# Shaping a minibinder against RsfS

A tryptophan lay on a strand of our target, the bacterial ribosomal silencing factor RsfS, offering a broad aromatic face among hydrophobic and acidic neighbors. Over it sat a 63-residue minibinder. Every structure here was computed, and every statement about binding was drawn from those models, with nothing measured.

The target: MVSLTPADNREKAFLCARAALDHKAVDLVILEVKNLSSFTDYFIICSGNSDRQVQAIASHLEEKLGQGGIRPLSIEGKREGRWVLLDYGDVIIHVFYQPVREFYDLERLWSDAPRIELPQPRLHHREEA

The starting binder: MYKAIVEVVKGWSPRVVKIILTPAIEKLKEEVLESDDDDLEELKEELEELIEEYEEIMEEKEQ

Computed backbone of the complex, before any changes:
Amino acid sequence: MVSLTPADNREKAFLCARAALDHKAVDLVILEVKNLSSFTDYFIICSGNSDRQVQAIASHLEEKLGQGGIRPLSIEGKREGRWVLLDYGDVIIHVFYQPVREFYDLERLWSDAPRIELPQPRLHHREEA
Amino acid sequence: MYKAIVEVVKGWSPRVVKIILTPAIEKLKEEVLESDDDDLEELKEELEELIEEYEEIMEEKEQ
């Protein structure tokens, strides 16, 4: 069985989303944009509470995903920490300083894109002793 | 709205500009088609401007 399949782009999006949440990204949404773009399949949009937190989330994503062999094609906006875009090919990650996210309202531009729920490991959680 | 987005992304990589602005163009086309007469001219002007700015950006980057 091959470990990477066509469906792996959704799993790649989940991996990216979890890495962002690991570093305290908030208000994370995943948009399936394949019907709106011929260049990518998923947007992940999330926020930090300051420009420095946005930069830290972006750095964490680079480090965590790089440990798994996933490298970005480009990273934009990181110096300012207001709208950071990490281009991972079929997955694009947007990390916003929250007021900047509210100003651009990026989700409204892609309101027709389906929102994908991040799976939660809740079934048969380990028993608390 | 679109104009502010263009100003931010126009200095970014050509691939990223395409990723952001082509869906925005398609969304605005849908808004034009769904608009009533009162908003139509403003939306069409926005659409034309967005397309022109996109094309200018892409021409400059591809040279």

That tryptophan was W83. The binder's first helix covered it, along with target F103 and Y104. A loop carrying binder W12 and S13 passed target E76, and the second helix ran from target F39 and D87 across F43 and L85 toward L109 and D112. Each mutant was made from, and compared with, the best design so far, which we'll call the template.

## 1. Along the second helix

We begin with V16→F, I20→E, P23→L and A24→V: predicted binding was weaker. F16 reached more of the target's strands, and L23 added target F43. But position 20 traded hydrophobic contact with target F43 and L85 for a hydrogen bond to H94. A carboxylate on that greasy surface may have been costly, though the mutations came together.

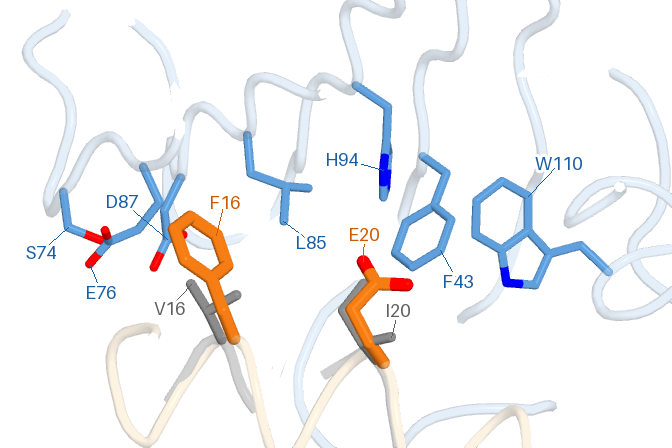
V16→F and I20→E near target F43, L85 and H94, with old side chains gray, new ones orange and target residues blue. Only one of the repeated predictions is pictured each time, with dashes for its possible hydrogen bonds; the discussion ignores those that don't recur across predictions.

## 2. Aromatics and a leucine

Y2→W, A4→L, W12→Y and I19→F were disfavored by the calculation. W2 still met target L109, but L4 lost Y104, Y12 lost W83 and L85, and F19 exchanged F43 for F39. Thinner hydrophobic coverage was a plausible cause.

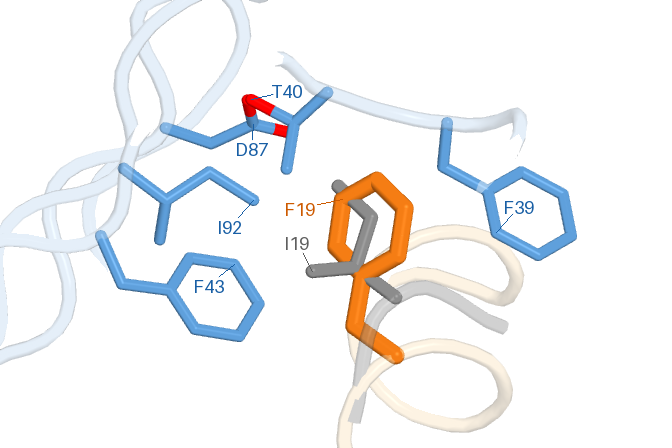
I19→F beside target F39, F43 and I92.

## 3. The loop and second helix

With W12→M, V16→G, K18→R and A24→N, predicted affinity decreased sharply, and the binder had no reliable placement. In the template, W12 and V16 both rested on target L85, with W12 also covering E76 and W83. Losing a ring and a branched side chain together may have stripped that patch.

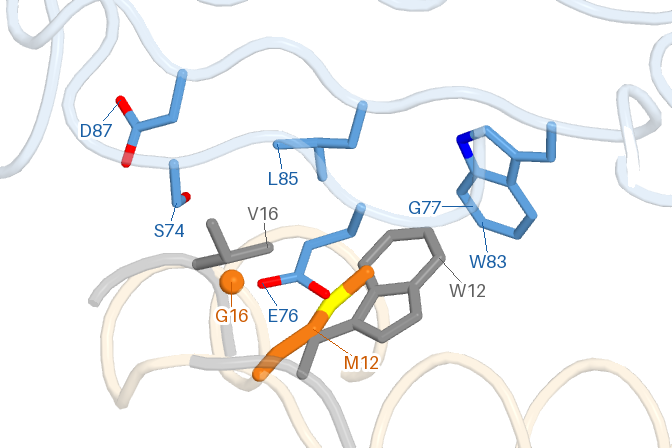
W12→M and V16→G near target E76, W83 and L85.

## 4. Positions 5, 13, 15 and 24

I5→N, S13→A, R15→K and A24→E made predicted binding far weaker, leaving the docking uncertain. Binder I5 had covered target W83 and Y104, S13 had made a backbone hydrogen bond to E76, and R15 had paired with D87. Asparagine is a polar substitute for isoleucine, and lysine lacks arginine's flat fan of hydrogen-bond donors. Either could have mattered.

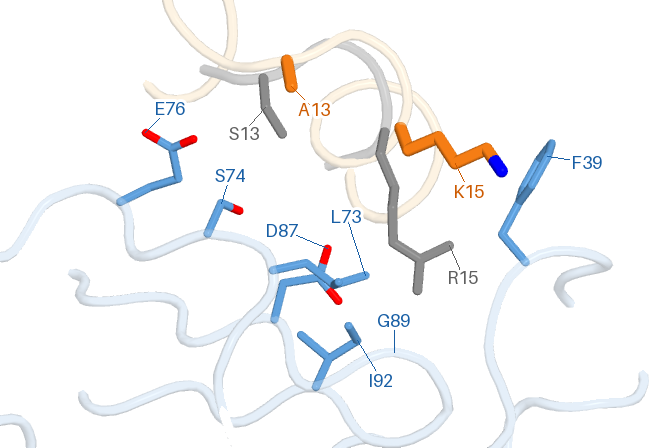
R15→K and S13→A laid onto the template's pose, near target F39, E76 and D87.

## 5. Tyrosine at 15

R15→Y alone decreased predicted affinity. Look at what arginine had done: it formed a salt bridge with target D87, hydrogen-bonded to the backbones of F39 and G89, and lay against L73. Tyrosine engaged only F39, through its backbone and by packing. A neutral ring apparently could not replace the charged network.

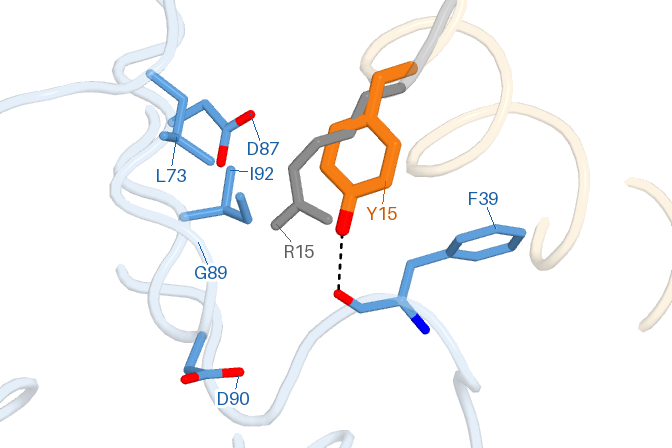
R15→Y among target F39, L73, D87 and G89.

## 6. Positions 13, 15, 22 and 30

The calculation strongly disfavored S13→V, R15→K, T22→S and E30→N, and produced no trustworthy complex. Binder T22 had only grazed target F39, and E30 had faced a like charge on D112. Suspicion therefore fell on the better-connected positions 13 and 15, although lysine was never tested alone.

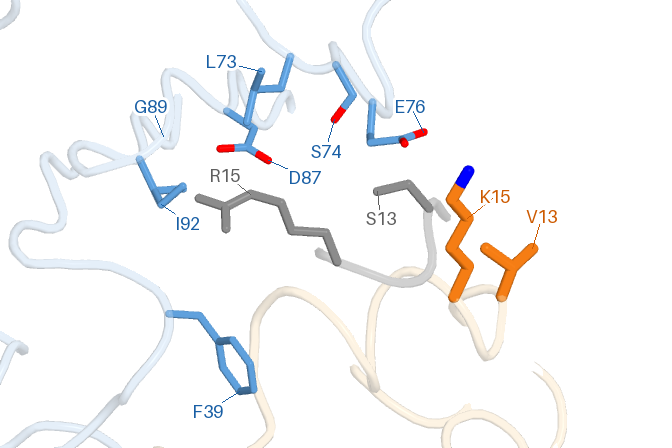
R15→K and S13→V laid onto the template's pose, near target E76, D87 and G89.

## 7. Serine at 15

For R15→S, predicted binding was weaker. The short side chain scarcely reached target D87, and the salt bridge and hydrogen bonds were gone. Polarity alone seemed insufficient without arginine's reach and charge.

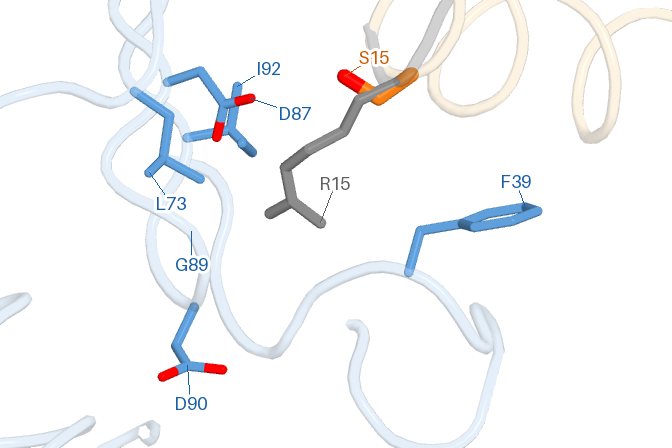
R15→S near target F39, D87 and G89.

## 8. Across both helices

Next came A4→P, G11→K, K18→Q and E30→K, and predicted binding was stronger. P4 kept alanine's contacts with target F103 and Y104, Q18 stayed on F39, and K11, like the glycine before it, found no lasting partner. At position 30, a like-charge encounter with target D112 became a salt bridge. That was the most obvious explanation, but it was not isolated. All four mutations entered the template.

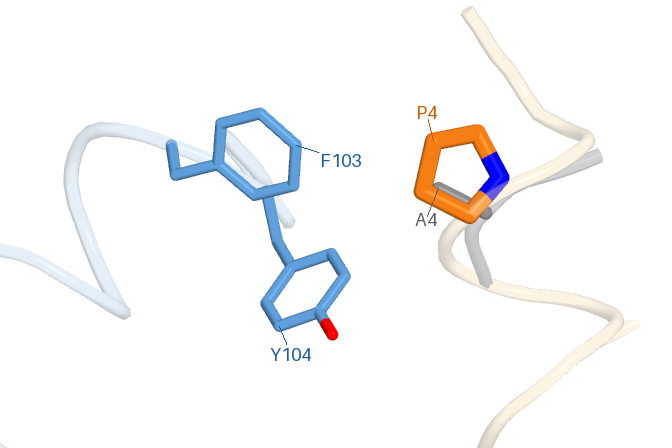
A4→P against target F103 and Y104.

## 9. Tyrosine at 15 on the new template

In this background, R15→Y made predicted affinity decrease steeply. Tyrosine again held on to target F39 while giving up D87, G89 and L73. Binder I20 also lost target F43, which may have deepened the penalty.

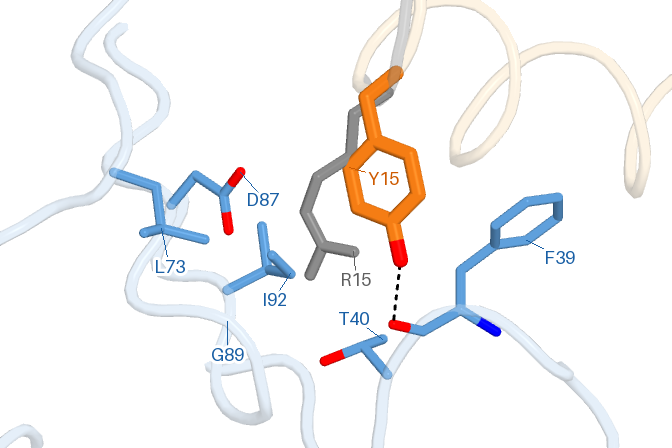
R15→Y near target F39, L73, D87 and G89.

## 10. Phenylalanines and glycines

I5→F, R15→F, A24→G and K27→G were heavily disfavored by the calculation, with no dependable binding position. Phenylalanine could not supply R15's charge for target D87, and its fit in place of I5, on target W83 and Y104, was unknown. The glycines removed side chains that had touched target L109 and may have loosened the helix.

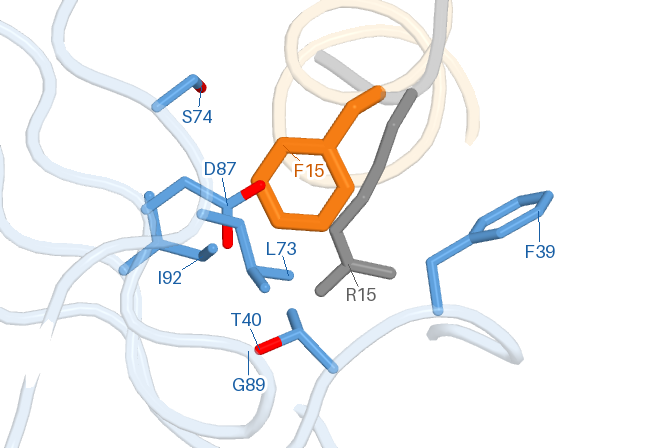
R15→F laid onto the template's pose, near target F39, D87 and G89.

## 11. Methionine at 2

Y2→M left predicted binding about the same. Methionine lost tyrosine's hydrogen bond to target R108 but still leaned on L109, suggesting that the bond added little. Y2 stayed.

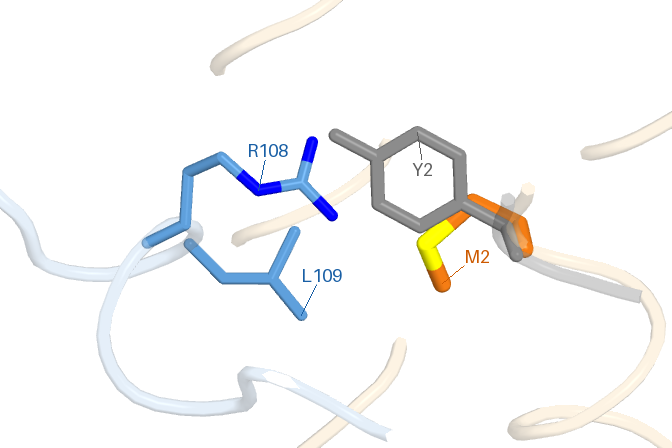
Y2→M beside target R108 and L109.

## 12. Alanine at 20

After I20→A, predicted binding was far weaker. Isoleucine had reached target F43 and L85, whereas alanine made no sustained contact. This hydrophobic patch appeared to need a sizable nonpolar side chain, which also fitted the mutant carrying glutamate here.

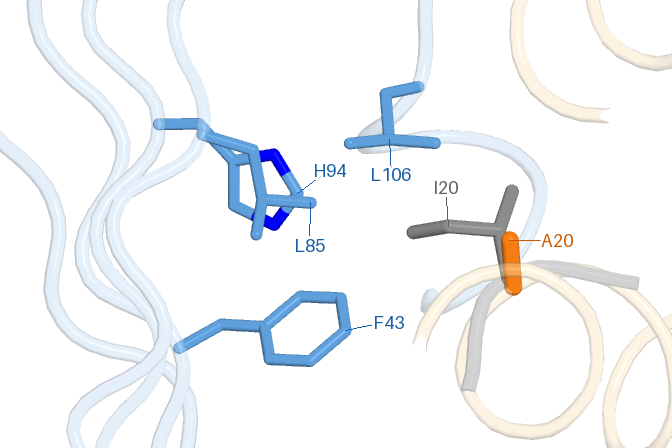
I20→A near target F43, L85, H94 and L106.

## 13. Leucine at 31

The calculation was essentially indifferent to E31→L. Glutamate's salt bridge to target R108 vanished, and leucine found no replacement partner. Water may have screened that ion pair enough to make it dispensable. The template kept E31.

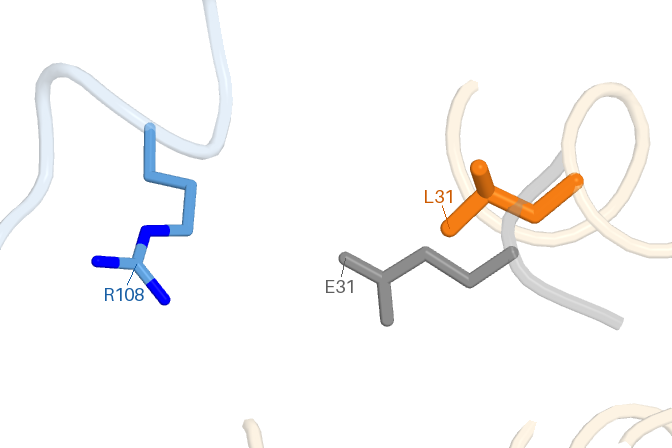
E31→L near target R108.

## 14. Tyrosine at 23

P23→Y barely moved predicted affinity. Proline had touched target W110; tyrosine added L36 and L109, including a hydrogen bond to the L109 backbone. Meanwhile, binder I20 shifted from target F43 to W110, and T22 left F39. Gains and losses may have cancelled, and the template was unchanged.

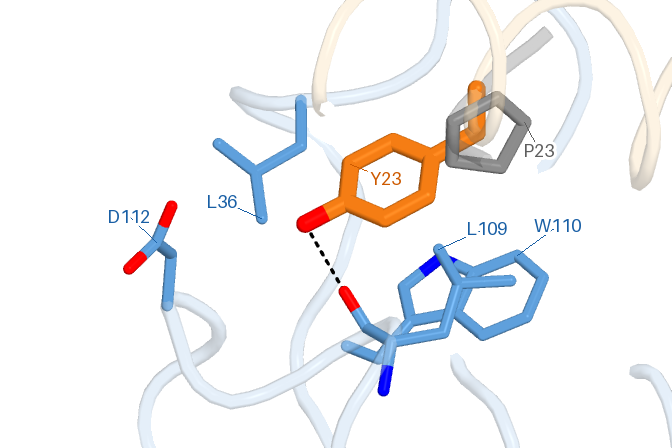
P23→Y among target L36, L109 and W110.

## 15. Glycine at 23

P23→G increased predicted affinity. Glycine only brushed target L109 and W110, while binder R15 regained packing against target G89. These contacts did not really explain the gain. Removing proline's ring may have let the helix settle in a way that bulky tyrosine did not. G23 was carried forward.

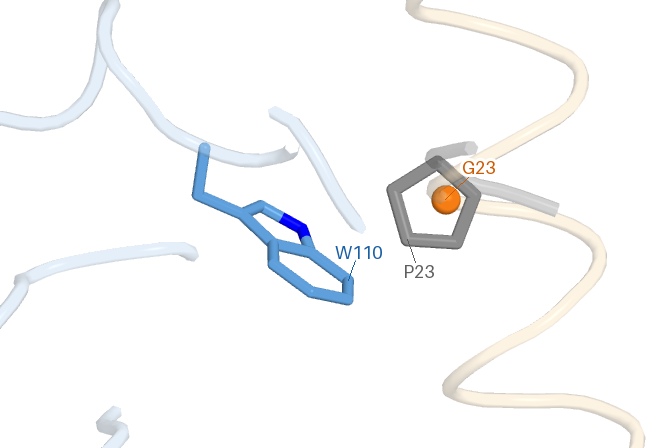
P23→G beside target W110.

## 16. Alanine at 8

With V8→A, predicted binding held roughly steady. Alanine still reached target W83 and Y104, so a methyl group seemed enough here. Elsewhere, binder I5 lost target W83 while I20 gained L85. V8 remained in the template.

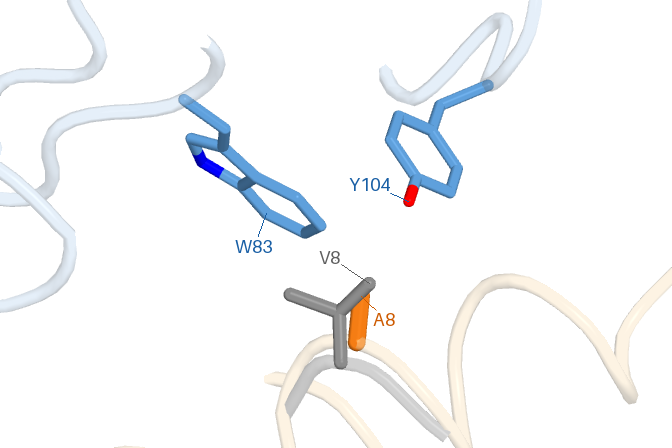
V8→A against target W83 and Y104.

## 17. Positions 2, 4, 27 and 30

Together, Y2→A, P4→A, K27→E and K30→Q decreased predicted affinity. A4 touched the same target rings as proline, but A2 lost R108 and L109. E27 gave up the hydrogen bond to target S111, and Q30 the salt bridge to D112. Less positive charge near that aspartate may have hurt, as may the lost packing.

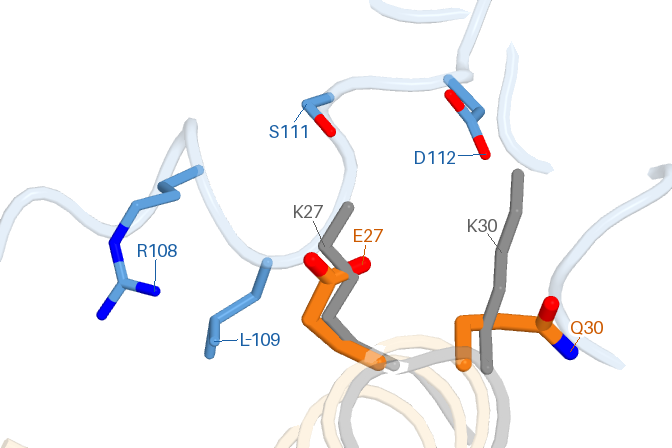
K27→E and K30→Q near target L109, S111 and D112.

## 18. Arginine at 27

K27→R was neither favored nor disfavored by the calculation. Arginine preserved the contacts with target L109 and S111 and added a salt bridge to D112, but also approached positively charged R108. Attraction and repulsion perhaps balanced. K27 was retained.

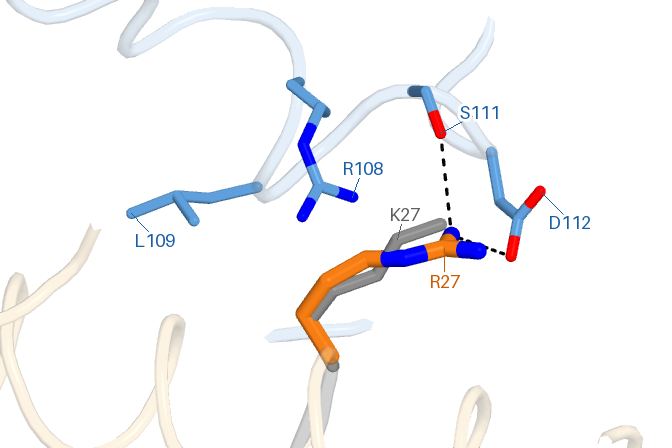
K27→R among target R108, L109, S111 and D112.

## 19. Aspartate at 31

Predicted binding was much the same with E31→D. The shorter acid hardly reached target R108, and binder K27 lost its hydrogen bond to target S111. As with leucine, giving up the salt bridge seemed to cost little, and E31 stayed.

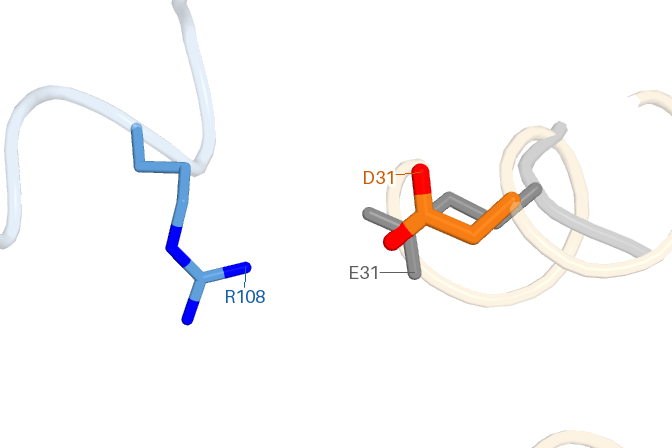
E31→D near target R108.

## What the predictions favored

The best design was mutant 15, carrying A4→P, G11→K, K18→Q, P23→G and E30→K. Its interface was modelled with confidence, and its predicted binding was far stronger than the starting binder's.

The final binder: MYKPIVEVVKKWSPRVVQIILTGAIEKLKKEVLESDDDDLEELKEELEELIEEYEEIMEEKEQ

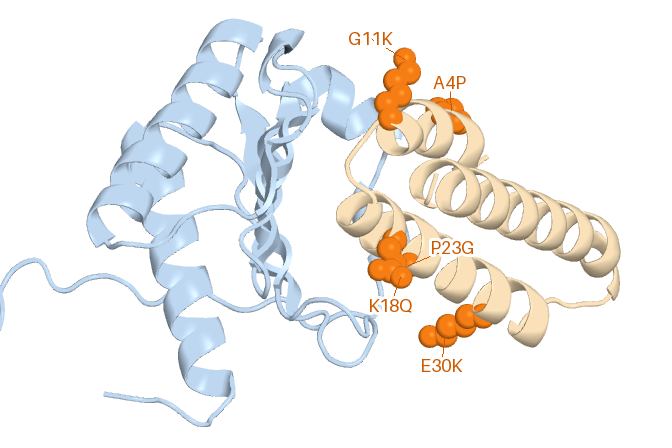
The final complex, with the target pale blue, the binder pale orange and side chains that differ from the start as orange spheres.

So what did this target want? Most clearly, the predictions favored arginine at binder position 15, engaging target D87 and the F39 and G89 backbones, and a substantial hydrophobic side chain at 20, facing F43. Tyrosine or serine at 15 and alanine at 20 were each disfavored on their own.

Around these anchors, the favored designs kept binder I5 and W12 over target W83, V16 on L85, and I19 on F43 and I92. They also placed lysines at 27 and 30, near target S111 and D112. These preferences were less certain, because they rested on combined mutations.

Binder positions 2, 8 and 31 tolerated their single substitutions, and at 23 glycine was favored while tyrosine's extra contacts brought no predicted gain. The predictions thus favored keeping the arginine and covering the hydrophobic strands, while avoiding a small side chain at 20 and, more tentatively, acidic ones at 20 or near target D112.